# Nanobody variants against a plasmid stabilization system protein

The target is a plasmid stabilization system protein from Methanomicrobiales.

Target sequence: MTFAVLFRQSAADFLHSLPEKSQRIITAKLAILRIDPYPGSGGDKERLNTDDTEVFRLHIGRTFTAIYLIHTDRNRVEITHLMTIEQAHKRYGRL

Starting nanobody, numbered sequentially rather than by an antibody scheme: QVQLVESGGALVQPGGSLRLSCAASGFYIEFSEMRWYRQAPGKEREWVATISDDGSSTAYEDSVKGRFTISRDDARNTVYLQMNSLKPEDTAVYYCAKKKNLPRSPGPRFSWGQGTQVTVSS

All structures and outcomes here are computational predictions, untested by experiment.

## Trial 1: D53I

The binder's Asp53, in CDR2, forms a salt bridge with target Arg8 and lies near the like-charged target Glu78. With isoleucine here, the design is far less likely to bind, by the model. No reliable pose emerges, perhaps because a hydrophobic side chain denies Arg8 a polar partner. The starting design remains the template, the best design so far.

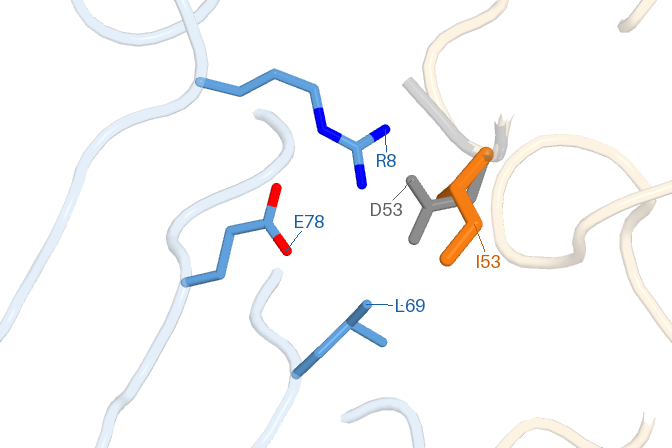
D53I with target Arg8, Leu69 and Glu78; close-ups show the old side chain in gray, the new in orange and target residues in blue. Throughout, dashed lines are the polar contacts of just the one model drawn; the text follows the consensus of the predictions, so the two can differ.

## Trial 2: R104P

Arg104, in the binder's CDR3, has no lasting contact with the target. Proline performs about equally in silico and is not kept. It makes no stable contact either, which probably explains the tolerance.

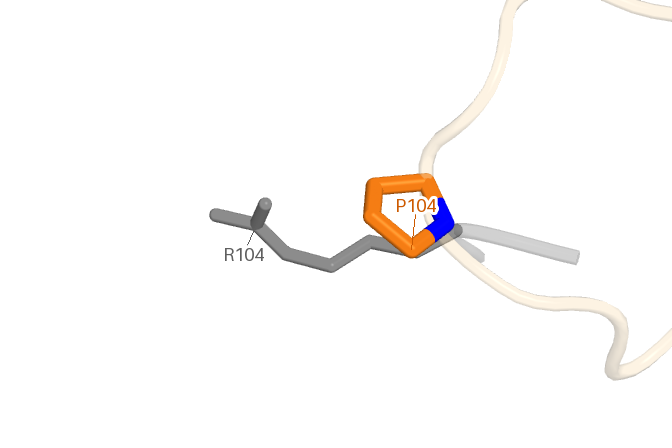
R104P, with no target residue near enough to draw.

## Trial 3: S105N

The neighboring CDR3 residue, Ser105, only grazes target Asp52. Asparagine is predicted to boost binding and enters the template. Asn105 has no persistent target partner, so the contacts leave the gain unexplained.

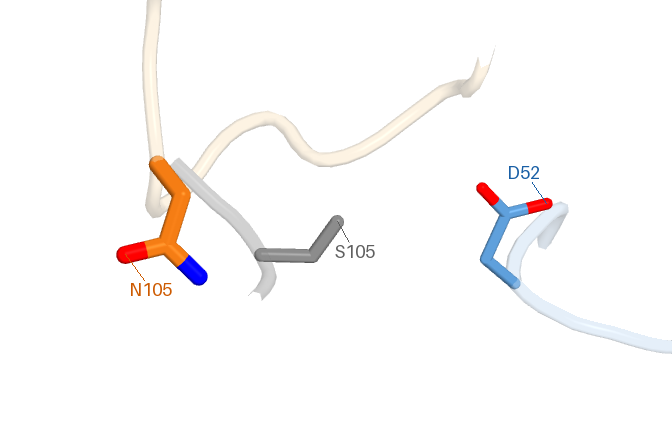
S105N with target Asp52.

## Trial 4: D53S+F110L

Serine replaces the binder's Asp53, the salt-bridge partner of target Arg8, and leucine replaces CDR3 Phe110, which lacks a stable contact. Predicted affinity is essentially unchanged, and the template stands.

The pose shifts, Ser53 hydrogen-bonds to Arg8, and Leu110 stays unengaged. CDR3 gains contacts with target Asp52 and Thr53, while binder Tyr28 loses some. Compared with D53I, this suggests that position 53 needs polarity more than charge.

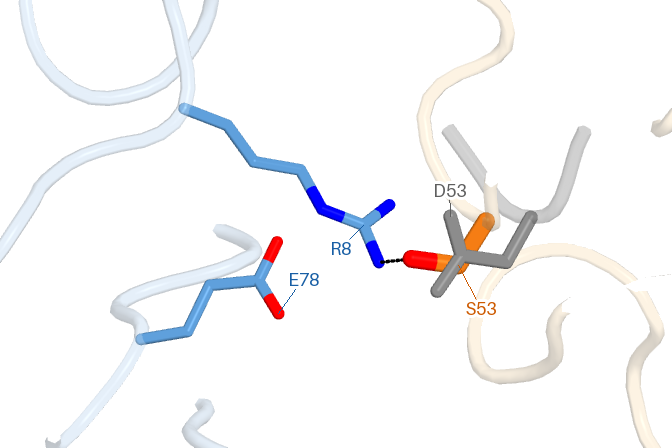
D53S with target Arg8 and Glu78.

## Trial 5: Y28S+F31L

Both changes remove aromatic rings from CDR1. Tyr28 rests against target Thr50, Arg91, Tyr92 and Leu95 and hydrogen-bonds to the Tyr92 backbone. Phe31 sits among target Val55, Ile67, Leu69, Thr80, His81 and Tyr92. The variant is far inferior by the score and is discarded. The model cannot place it with confidence, plausibly because of lost packing, though this trial cannot apportion the blame.

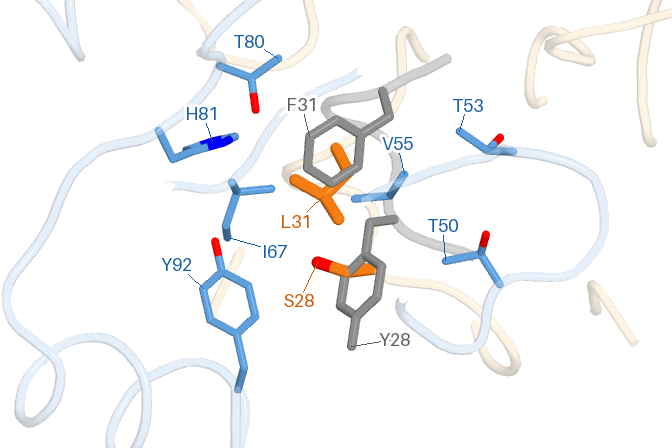
Y28S+F31L with target Thr50, Thr53, Val55, Ile67, Thr80, His81 and Tyr92.

## Trial 6: E30Y

Glu30, in CDR1, forms a salt bridge with target Arg91, touches target His81, and hydrogen-bonds to target Tyr92 and, through its backbone, target Arg8. With tyrosine, predicted affinity decreases, so glutamate stays.

In a shifted pose, Tyr30 lies against Tyr92 and bonds to its backbone, while binder Tyr28 and Phe31 reach target Leu48. These contacts apparently cannot make up for the lost salt bridge and hydrogen bonds.

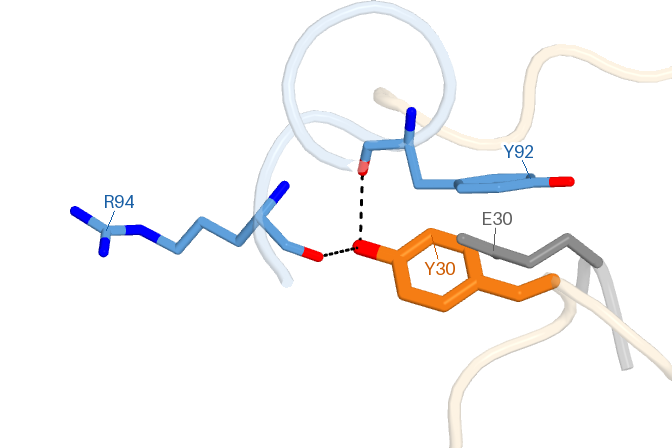
E30Y with target Tyr92 and Arg94, the old binder superimposed on the new pose.

## Trial 7: F31I+L102I

Isoleucine replaces both the binder's Phe31, which occupies the largely hydrophobic patch on the target's strands, and CDR3 Leu102, which brushes target Asp52. The pair underperforms severely in silico and is dropped. No dependable pose results. Phe31 is the likelier cause, given its extensive contacts, but the changes are not separated.

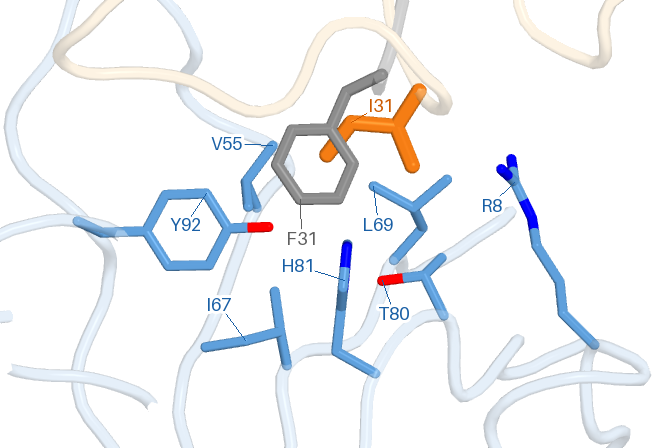
F31I with target Arg8, Val55, Ile67, Leu69, Thr80, His81 and Tyr92.

## Trial 8: F31N

Here the binder's Phe31 alone changes, exchanging the ring that meets target Val55, Ile67 and Leu69 for a small amide. This is predicted to diminish binding sharply and is rejected. The model finds no convincing complex, probably because asparagine covers less surface and finds few hydrogen-bond partners among those aliphatic side chains.

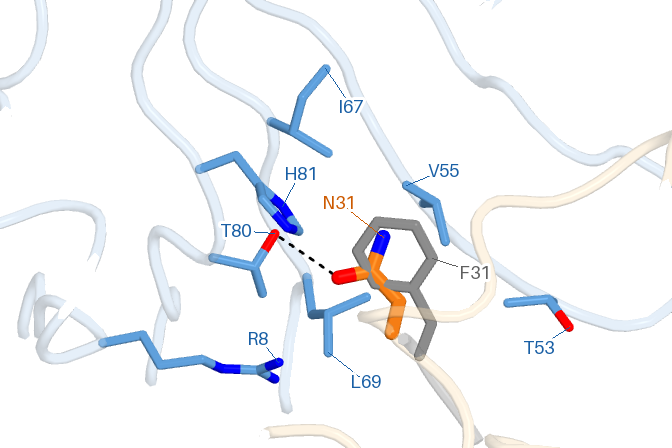
F31N with target Arg8, Thr53, Val55, Ile67, Leu69, Thr80 and His81.

## Trial 9: F31L

Leucine replaces binder Phe31 against the same patch, preserving hydrophobic character. By the model, the variant is much less likely to bind, and phenylalanine is retained. Again the pose is uncertain. Hydrophobicity alone seems insufficient, and the ring's size and flat shape may be needed to span the strands and target Tyr92.

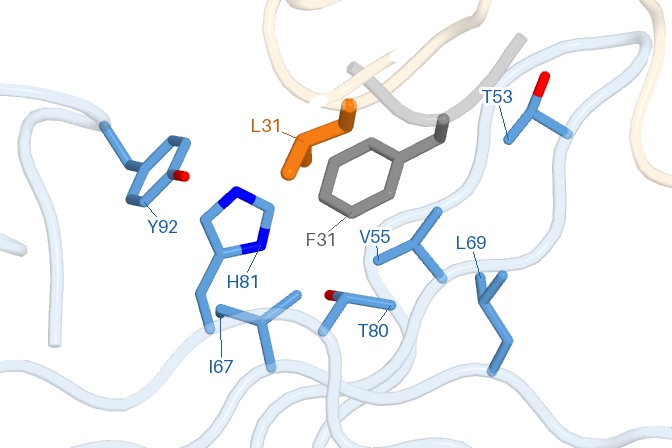
F31L with target Thr53, Val55, Ile67, Leu69, Thr80, His81 and Tyr92.

## Trial 10: Y28W+S56R

The binder's Tyr28, which touches target Thr50, Arg91, Tyr92 and Leu95, becomes tryptophan, and CDR2 Ser56, without a regular partner, becomes arginine. The pair outperforms the template in silico, and both changes are carried forward.

Trp28 lies against target Leu48, Asn49, Thr50 and Tyr92, giving up tyrosine's hydrogen bond, and Arg56 reaches target Gln9. Binder Asn101 loses its hydrogen bond to target Thr53. The benefit may come from the larger ring covering more of the target's loop, from the arginine, or from both.

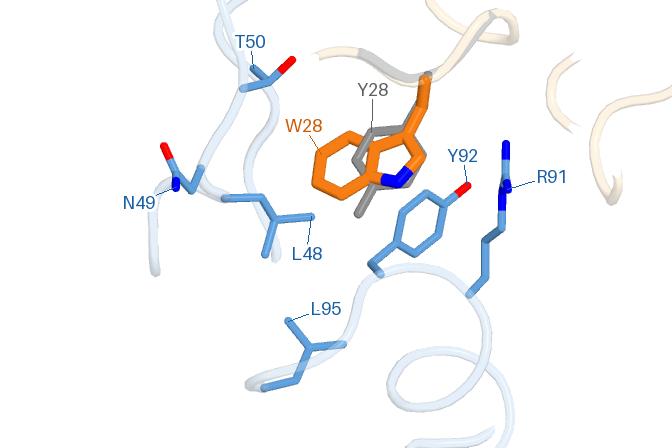
Y28W with target Leu48, Asn49, Thr50, Arg91, Tyr92 and Leu95.

## Trial 11: W28Y+N101S

The binder's Trp28, lying along that loop, reverts to tyrosine. CDR3 Asn101, which touches target Asp52 and bonds to it through its own backbone, becomes serine. The result is inferior by the score, and neither change is kept.

Tyr28 regains target Leu95 and the bond to the target Tyr92 backbone but misses target Leu48 and Asn49. Ser101 keeps the backbone bond and adds a hydrogen bond to target Thr53. This fits a preference for tryptophan, although the serine could also be responsible.

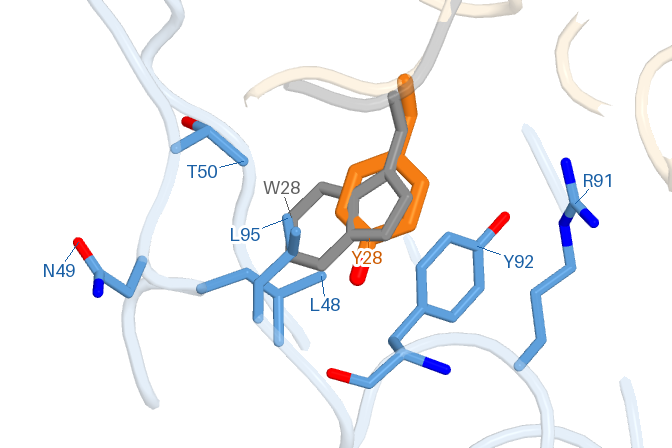
W28Y with target Leu48, Asn49, Thr50, Arg91, Tyr92 and Leu95.

## Trial 12: F27P

Phe27, in CDR1, makes only glancing contact with target Thr50. With proline, predicted affinity decreases steeply, and the template is unchanged.

Pro27 skims target Asp52, and contacts rearrange elsewhere: binder Val2 leaves target Asp51, and binder Asp53 loses a backbone bond to target Arg8, while other contacts form. Direct contacts hardly explain so large a loss. Proline's constrained backbone may distort the loop that presents Trp28, Glu30 and Phe31.

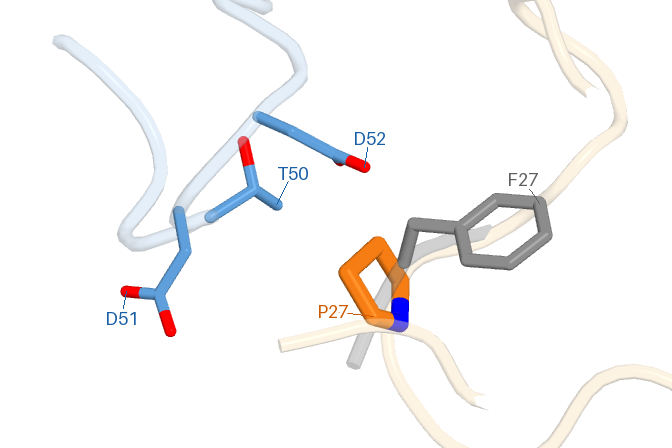
F27P with target Thr50, Asp51 and Asp52.

## Trial 13: S32V

Ser32, also in CDR1, does not consistently touch the target. The valine variant is superior by the score and becomes the template.

Val32 and binder Asn101 now both meet target Thr53, and binder Trp28 trades target Thr50 for Val55, although binder Val2 and Glu30 lose some packing. Valine's methyl groups plausibly extend the nonpolar surface beside Phe31.

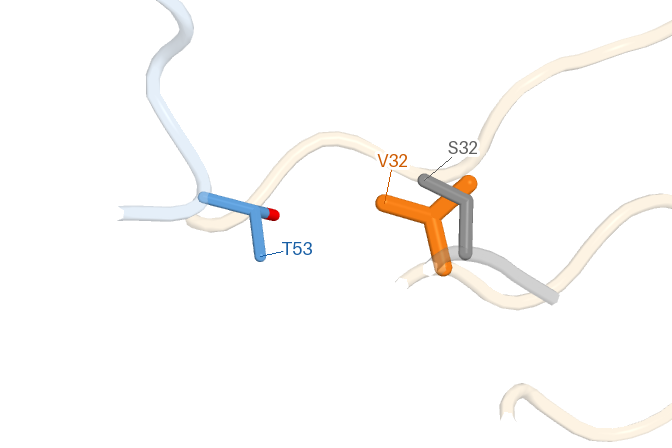
S32V with target Thr53.

## Trial 14: P108I

Pro108, in CDR3, has no sustained target contact. Isoleucine is predicted to leave binding much the same and is not adopted. It too stays out of the interface, the likely reason it matters so little.

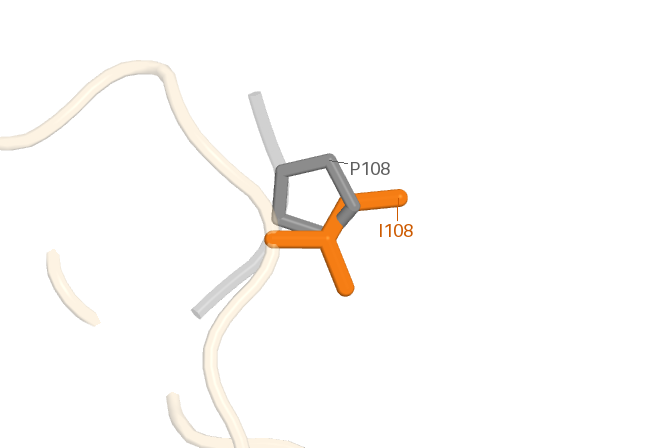
P108I, with no target residue within drawing distance.

## Trial 15: E30D+F31V

Two binder side chains shrink: Glu30, which links target Arg8, Arg91 and Tyr92, and Phe31, on the hydrophobic patch. Together the changes are predicted to diminish binding greatly, and both are discarded. No trustworthy pose remains. Valine probably underfills the patch, and aspartate may fall short of Arg91, but neither effect is isolated.

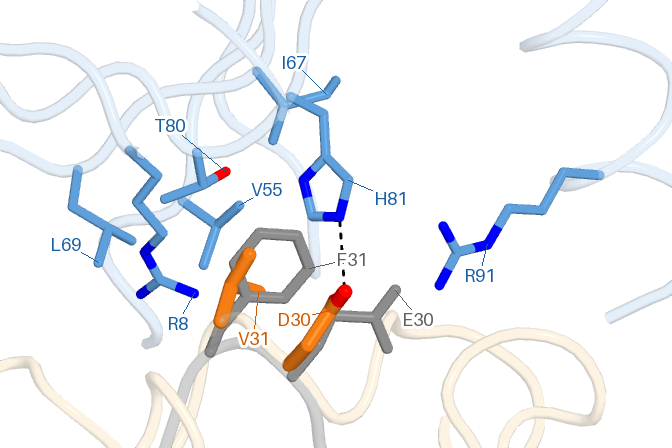
E30D+F31V with target Arg8, Val55, Ile67, Leu69, Thr80, His81 and Arg91.

## Trial 16: E30A

Alanine removes the carboxylate with which binder Glu30 engages target Arg91 and Tyr92. The variant underperforms by a wide margin in silico and is set aside. It cannot be placed reliably even with Phe31 intact. Since alanine could still make the backbone bond to target Arg8, the side chain's interactions appear to be what matters.

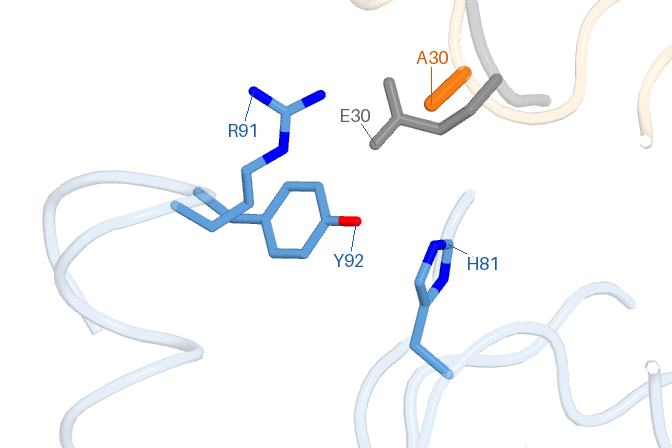
E30A with target His81, Arg91 and Tyr92, the variant superimposed on the template's pose.

## The resulting design and what the predictions favor

The best design carries Y28W+S32V+S56R+S105N and is far more likely to bind than the starting nanobody, by the model, which predicts its interface with confidence.

Final sequence: QVQLVESGGALVQPGGSLRLSCAASGFWIEFVEMRWYRQAPGKEREWVATISDDGRSTAYEDSVKGRFTISRDDARNTVYLQMNSLKPEDTAVYYCAKKKNLPRNPGPRFSWGQGTQVTVSS

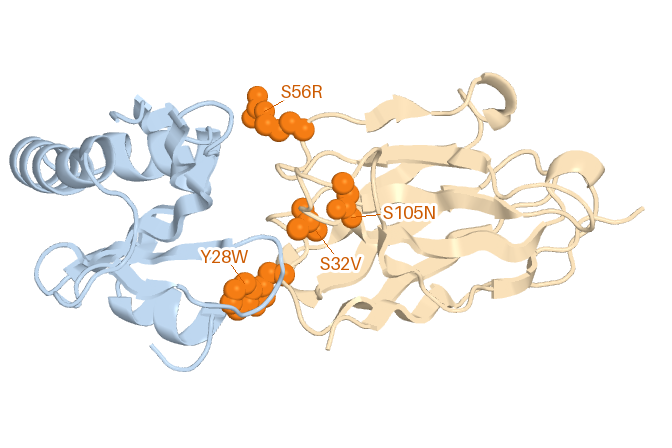
The whole final complex, with the target in pale blue, the binder in pale orange and side chains that differ from the start as orange spheres.

The predictions favor an interface centered on CDR1. Binder position 31 calls for phenylalanine against target Val55, Ile67, Leu69, Thr80, His81 and Tyr92, and position 30 for glutamate to pair with target Arg91 and Tyr92. A small hydrophobic residue at 32 suits target Thr53. A large aromatic at 28 suits the loop around target Leu48, although tryptophan's benefit is not separated from that of binder Arg56.

Polar contacts surround this core. Binder Lys98 forms salt bridges with target Asp51 and Asp52, and the backbones of binder Asn101 and Asp74 bond to target Asp52 and Arg91, respectively. Binder position 53 appears best kept polar, whereas 104 and 108 tolerate the changes tried. The predictions disfavor smaller aliphatic or polar residues at 31, loss of the carboxylate at 30, isoleucine at 53 and proline at 27.